Seeking a better minibinder for a DUF7683 protein

The target is a DUF7683 domain-containing protein from Bacteroidota.

Target sequence: METEVQRLISWFDKETDSLISEYNIEVLISLDELKTIFDPYPDDPLMYMVYDISPEIGVSLNKYFPFSFDFEKYSYQLDCFTAGT

Starting binder sequence: SYVDKVAKEAGFKNKEEMEKFVEELAKNPPERAKYEYLKQKIKEKEEEAKNGSEESLEKAEKIAKKILRLIRILLKRKNQ

Predicted structure:
């Protein structure tokens, strides 16, 4: 059995680097769609690693779901964790 | 080393204490894989920096920040 995962956007205050919040996107966008947007490392086929979200990537993600980015205040990343249940 | 600095900034006595925490809390593939990957990458950039690369120092600092973020998230999840 494969480990069940959840993928999420997390963002951090640019001044303090404190975690502000997380948004679970597992049901909003597929792994294959994420691979198209992020072009992940070749040795990370399941996208378990952390990927920074640039303004350009943010535009691409917004094609799949609404999300309000504020790149002036926050740093954003795609992350992957074990599903919590 | 950068990993030693991360451990102290995260509130551990030393690197070994942080590693024990990670062994207990990051058993599943996504968490384990992230930690091991970042540790490998920061070690590589540290070695390159010894050869005089300022770019590698900047990259090592960015990787250290990502390790610290991961550790703090794991600490938060432990308390939930």
């Amino acid at each position: 059995m494969e480990t069940e995962v959840q993928r999420l956007i997390s963002w951090f205050d640019k001044e303090t680097d404190s975690l502000i919040s997380e948004y679970n996107i597992e049901v909003l966008i597929s792994l294959d769609e994420l691979k198209t947007i992020f072009d992940p490392y070749p040795d990370d086929p399941l996208m378990y690693m952390v990927y920074d979200i640039s303004p350009e990537i943010g535009v691409s993600l917004n094609k799949y779901f609404p999300f309000s980015f504020d790149f002036e205040k926050y740093s954003y990343q795609l992350d992957c964790f074990t599903a919590g249940t | 080393s950068y990993v030693d600095k991360v451990a102290k900034e995260a509130g551990f006595k030393n690197k070994e204490e942080m590693e024990k925490f990670v062994e207990e809390l990051a058993k599943n593939p996504p968490e384990r894989a992230k930690y091991e990957y970042l540790k490998q990458k920061i070690k590589e950039k540290e070695e390159e920096a010894k050869n005089g690369s300022e770019e590698s120092l900047e990259k090592a600092e960015k990787i250290a920040k990502k390790i610290l973020r991961l550790i703090r998230i794991l600490l938060k999840r432990k308390n939930q």

Every structure described here, and every gain, loss or tie in binding, is computed rather than measured.

How would K34D/R69Q, in the binder's helices 3 and 4, change the interaction with the target?

Result: It is predicted to weaken it greatly. In the starting design, K34 lies against the target's Y48, M49 and V50, forms a salt bridge with D79 and hydrogen-bonds to the C80 backbone. R69 rests on the target's F12, pairs with D17 and hydrogen-bonds to Q77. The mutant has no reliable bound arrangement. Removing positive charges that face aspartates, and making one negative, is a plausible cause.

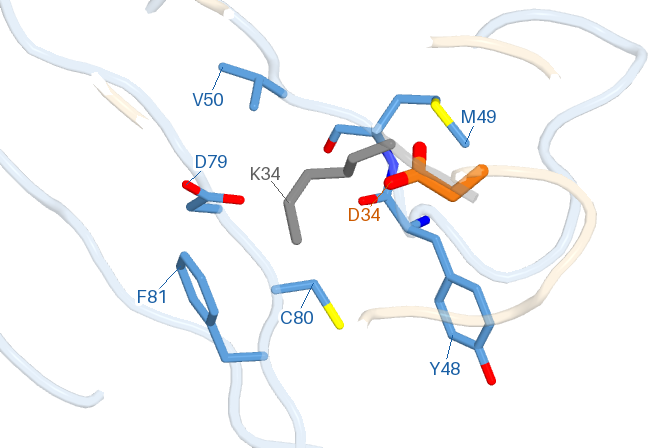
K34D, laid onto the earlier design's pose near Y48, M49, V50 and D79, with the old side chain gray, the new one orange and target residues blue. The close-ups each come from a single predicted structure, whose polar contacts are dashed; some don't hold up in repeat predictions, and the text doesn't count them.

Would E31L/Y37M/R77Y be considered an affinity-maturing change?

Result: No, predicted affinity erodes sharply. The binder's E31 originally hydrogen-bonds to the target's T82, including its backbone, and touches F81. Binder residues Y37 and R77 lean on the target's M49 and F81, respectively. Leucine's side chain cannot hydrogen-bond, which may matter, but the mutant cannot be placed with confidence and the three replacements cannot be judged separately.

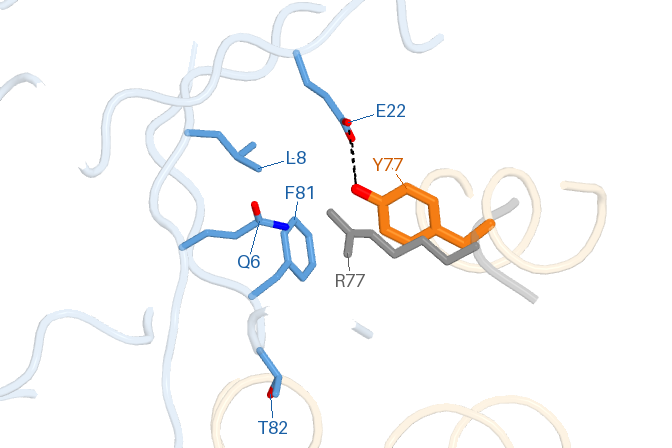
R77Y beside the target's Q6, L8, E22, F81 and T82.

Is complex formation favoured or disfavoured by K34N/I73V?

Result: Strongly disfavoured, in the prediction. The short, neutral N34 keeps only the contact with the target's M49, giving up the lysine's salt bridge, backbone hydrogen bond and other packing. In helix 4, V73 still meets the target's F81, as isoleucine did, and adds F12 and L19. The lost lysine seems the likelier cause, though it is not tested alone.

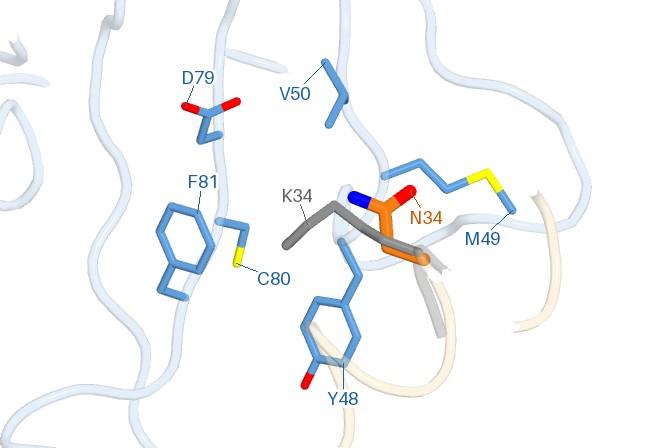
K34N with the target's Y48, M49, V50, D79 and C80.

Is the binder worse after N28Q/P30T/K76I than the best design so far?

Result: Yes, it is expected to bind far worse. The binder's N28, in a loop, hydrogen-bonds to the target's T82. P30, near the start of helix 3, nestles among the target's V5, Y48, C80 and F81, while K76 in helix 4 only grazes L19. The mutant finds no dependable pose. Disturbing the fit around T82 and Y48 could be responsible, but no replacement is isolated.

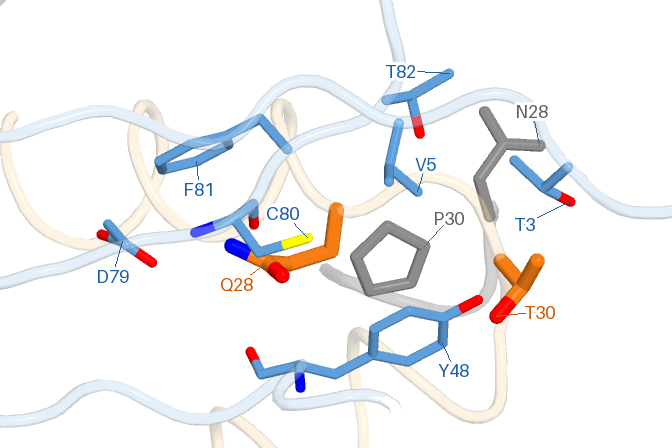
P30T and N28Q, laid onto the earlier design's pose near the target's V5, Y48, F81 and T82.

Does K20N, in the binder's helix 2, weaken or strengthen binding?

Result: Neither; predicted binding is steady. Neither lysine nor asparagine makes lasting contact with the target here, so this charge appears dispensable. The starting design stays the best so far.

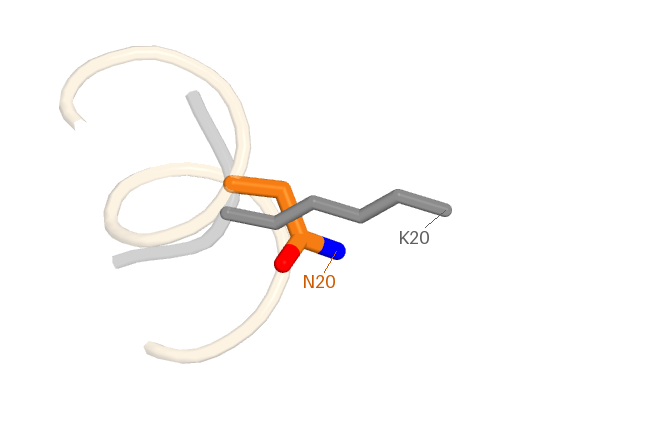
K20N, with no target residue close enough to draw.

What does P30A do to the strength of the complex?

Result: Nothing notable, by the computed estimate. Alanine gives up the proline's packing against the target's V5, Y48, C80 and F81, but touches T82 and hydrogen-bonds to it through the binder backbone. The binder's N28 lets go of T82, its P29 trades Y48 for T82, and its Y37 gains a hydrogen bond to the target's D43. These exchanges seem to balance, so proline is not essential. The replacement is not kept.

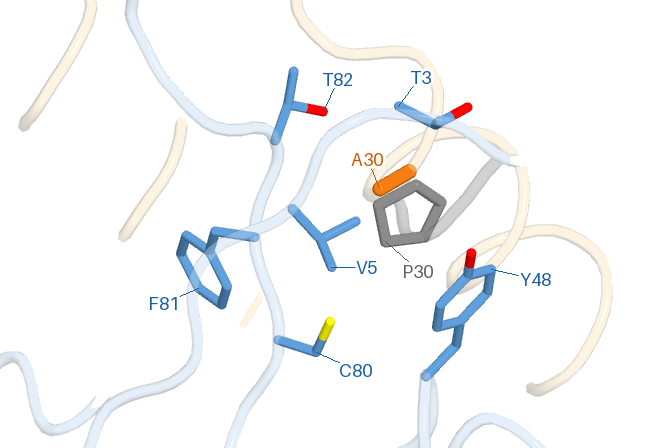
P30A among the target's V5, Y48, C80, F81 and T82.

How would R69N change the interaction with the target?

Result: It would weaken it, according to the prediction. Asparagine still touches the target's F12, but loses the arginine's salt bridge to D17 and hydrogen bond to Q77. The binder's K65 picks up a salt bridge with D17, apparently without making up the loss. This lone replacement suggests that position 69 benefits from arginine's reach and charge.

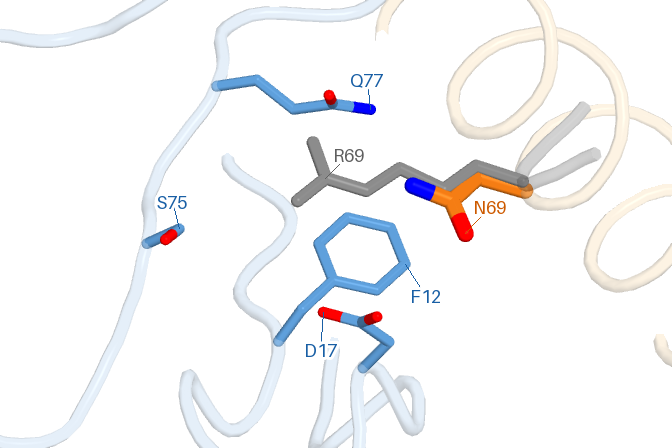
R69N near the target's F12, D17, S75 and Q77.

Would K34M/Y37R/R69Q count as affinity maturation?

Result: No, computed affinity falls steeply, and no trustworthy pose emerges. Methionine resembles K34 in length but cannot form its salt bridge with the target's D79, and glutamine lacks the charge R69 offers D17. Y37R also puts a charge where an aromatic ring met the target's M49. Any of these could contribute.

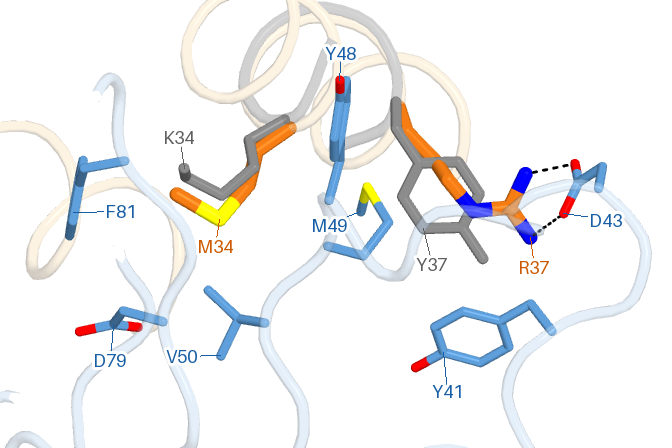
K34M and Y37R near the target's D43, Y48, M49, V50 and D79.

Does K20N/A49V/I71M, spread over helices 2, 3 and 4, favour or disfavour complex formation?

Result: It favours it, in the model. None of these binder positions holds a steady target contact before or after. Elsewhere, the binder's A33 gains packing with the target's Y48, K34 trades packing on Y48 for a hydrogen bond to its backbone, and K65 bonds to the target's K14 backbone. The N28 hydrogen bond to the target's T82 and the P29 contact with T3 disappear.

K20N alone was neutral, so A49V, I71M or the combination may alter how the helices settle, though the contacts do not establish this. The mutant becomes the best design so far.

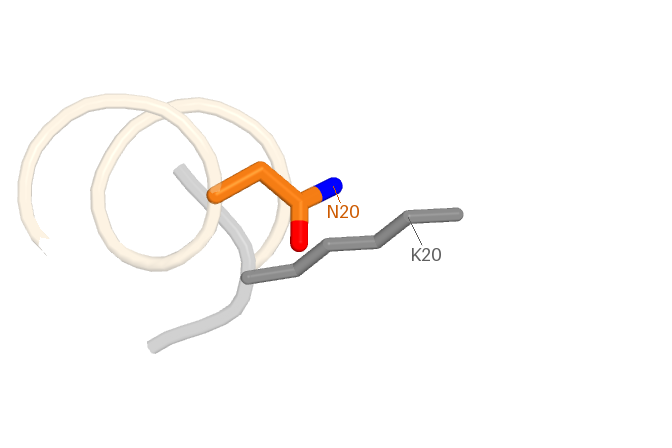
K20N, with no target residue within drawing range.

Does K15R, in helix 2, make a worse binder than the best design so far?

Result: Yes, predicted binding is worse. Both residues are positive and neither steadily touches the target. The hydrogen bond from the binder's K65 to the target's K14 backbone is lost, but the contacts offer no clear explanation.

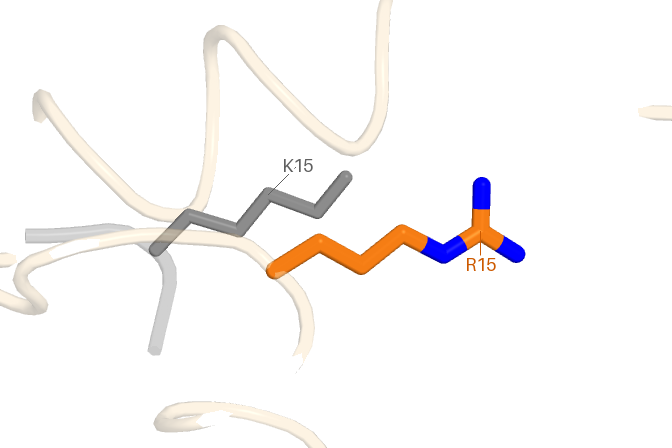
K15R, with no target residue near enough to show.

Does K66E/I73L, both in helix 4, weaken or strengthen binding?

Result: It is expected to weaken it. The binder's K66 forms a salt bridge with the target's D52, whereas E66 shares the aspartate's charge and makes no lasting contact. K65 also loses its links to the target's K14 and D17. L73 keeps the isoleucine's contacts with the target's F12, L19 and F81 and adds E22. The charge reversal is therefore the more probable, though unproven, cause.

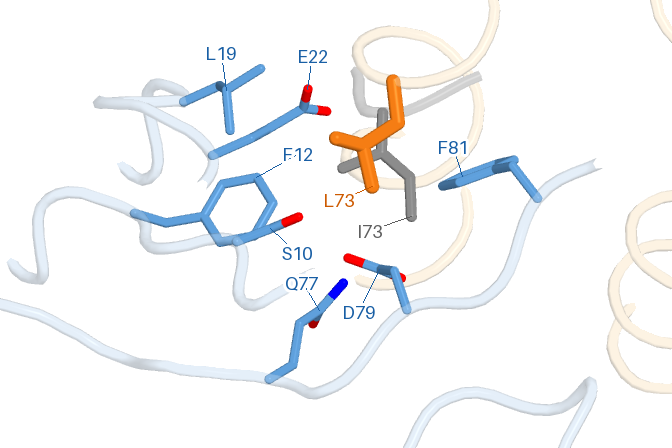
I73L among the target's F12, L19, E22 and F81.

What does Y2K/K45A, in helices 1 and 3, do to the strength of the complex?

Result: It strengthens the modelled complex. Neither binder position has steady target contact, before or after. The binder's L74 gains packing with the target's F81, while E31 loses packing with T82, and K65 loses packing with D17 and its bond to the K14 backbone. That bond is evidently not required for a good prediction. Alanine generally suits helices, but the source of the gain is unclear. Both replacements are carried forward.

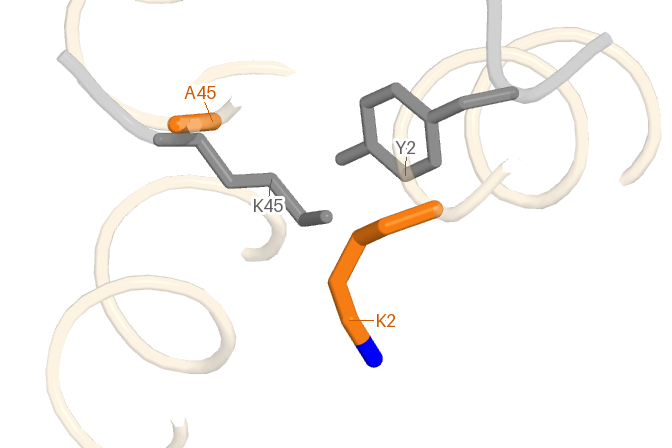
Y2K and K45A, with the old binder laid onto the new pose and no target residue close enough to draw.

How would E23L, in helix 2, change the interaction with the target?

Result: It is predicted to strengthen it. Neither glutamate nor leucine stays in touch with the target, but the binder's Q40 gains a hydrogen bond to the target's D43. Leucine might steady the binder's fold, or removing a negative charge might suit this acidic target; both ideas are inferences. E23L joins the best design so far.

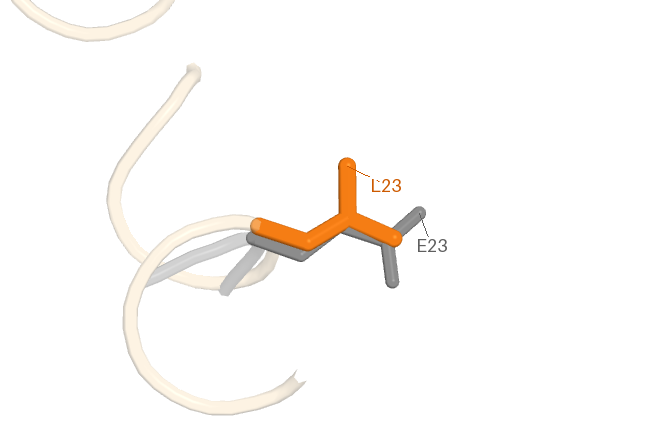
E23L, with no target residue close enough to appear.

Would L68E/R69K be an affinity-maturing change?

Result: No, it erodes predicted affinity severely. In the best design so far, L68 touches the target's D17, and R69 pairs with that aspartate, rests on F12 and hydrogen-bonds to S75. The mutant has no convincing bound pose. E68 could repel D17, and lysine keeps the charge of R69 but lacks its flat, multiply hydrogen-bonding tip. Either may contribute.

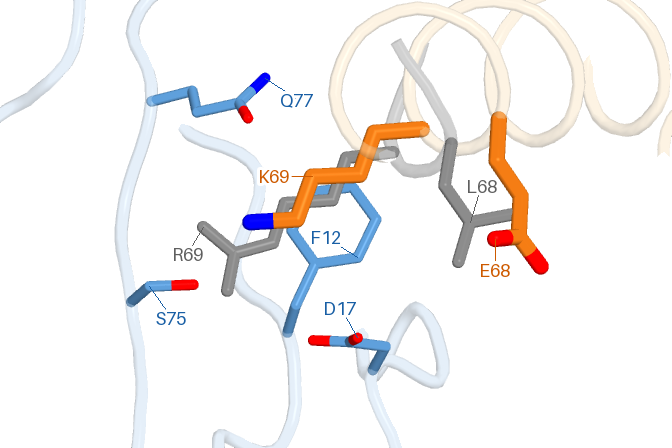
R69K and L68E near the target's F12, D17, S75 and Q77.

Is complex formation favoured or disfavoured by Y37S?

Result: Disfavoured, as computed. The binder's Y37 now covers the target's M49 and V50, whereas little serine only brushes M49. The Q40 bond to the target's D43 and the L68 contact with D17 also vanish. The tyrosine ring probably supplies useful cover for this hydrophobic patch.

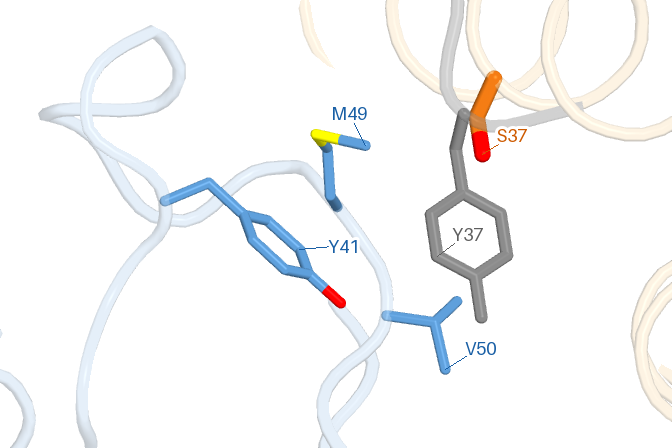
Y37S beside the target's Y41, M49 and V50.

Is the binder worse after P29E/K66I/R69L than the best design so far?

Result: Yes, far worse in predicted binding. The binder shifts on the target. E29 only skims the target's T3, Y48 and T82, where proline sat against Y48. I66 touches the target's Y41 instead of pairing with D52, and L69 leaves F12, D17 and S75 for V50, Y51 and D52. The new packing does not appear to compensate for the lost salt bridges, though P29E may share the blame.

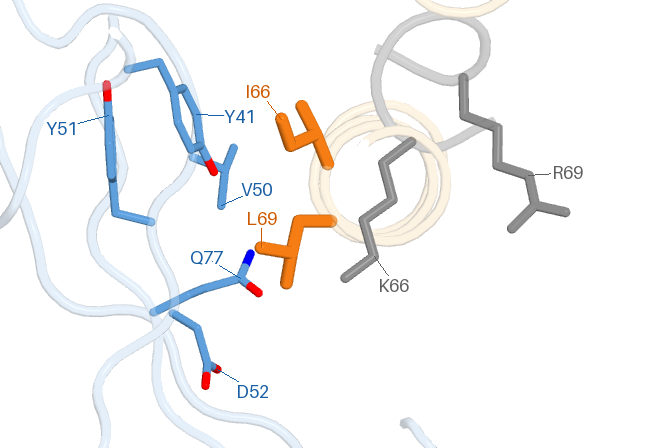
R69L and K66I, with the old binder laid onto the new pose, near the target's Y41, V50, Y51 and D52.

Does R69K/L70M weaken or strengthen binding?

Result: It weakens predicted binding greatly. K69 keeps the contact with the target's F12 and the hydrogen bond to S75, but loses the salt bridge to D17, and the binder's L68 also leaves D17. M70, like leucine, hardly reaches the target's V50. Positive charge alone seems insufficient at position 69, although L70M may add to the loss.

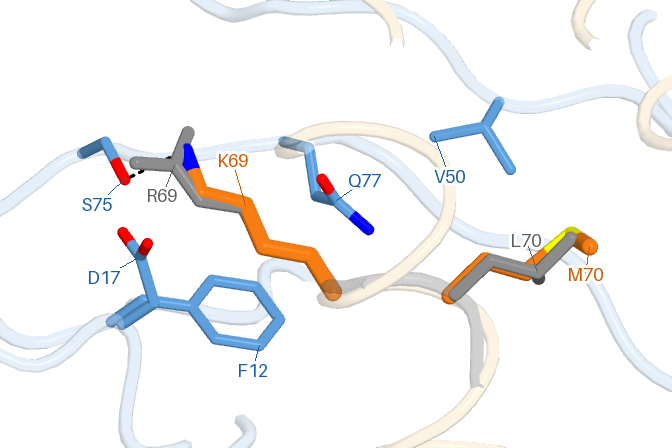
R69K and L70M with the target's F12, D17, V50, S75 and Q77.

The best design overall carries Y2K/K20N/E23L/K45A/A49V/I71M. It is predicted to bind far better than the starting design, with a confidently modelled interface.

Final binder sequence: SKVDKVAKEAGFKNKEEMENFVLELAKNPPERAKYEYLKQKIKEAEEEVKNGSEESLEKAEKIAKKILRLMRILLKRKNQ

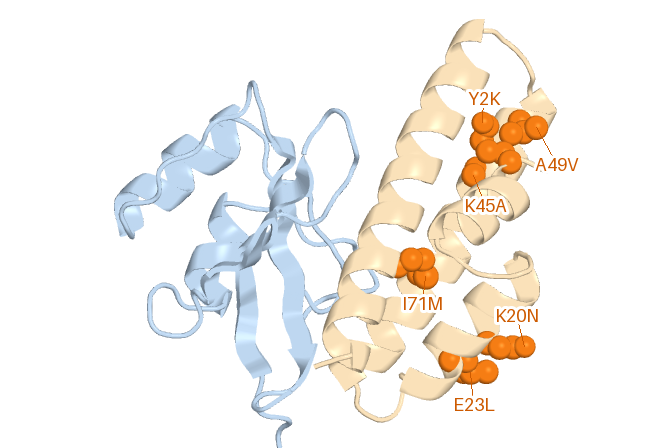
The whole final complex, with the target pale blue, the binder pale orange and side chains that differ from the start as orange spheres.

Against this target, the predictions favour an interface carried by binder helices 3 and 4. In helix 4, they favour arginine at 69, which meets the target's F12, D17 and S75, and probably a positive residue at 66 opposite D52. Hydrophobic I73 and L74 cover the target's F81, with I73 also reaching F12 and L19.

In helix 3, they favour a large side chain such as tyrosine at 37, over the target's M49 and V50. Lysine at 34, which in the final design bonds to the target's Y48 and C80 backbones, and glutamate at 31, which bonds to T82, look worth keeping, though both are only tested alongside other replacements. Position 30 tolerates alanine as well as proline.

The predictions argue against replacing K34 or R69, shrinking Y37, or placing acidic side chains opposite the target's aspartates. Every predicted gain comes from positions without steady target contact, although K15R shows that such changes can also cost. The favoured approach is to preserve the contacting side chains and vary the helices that support them.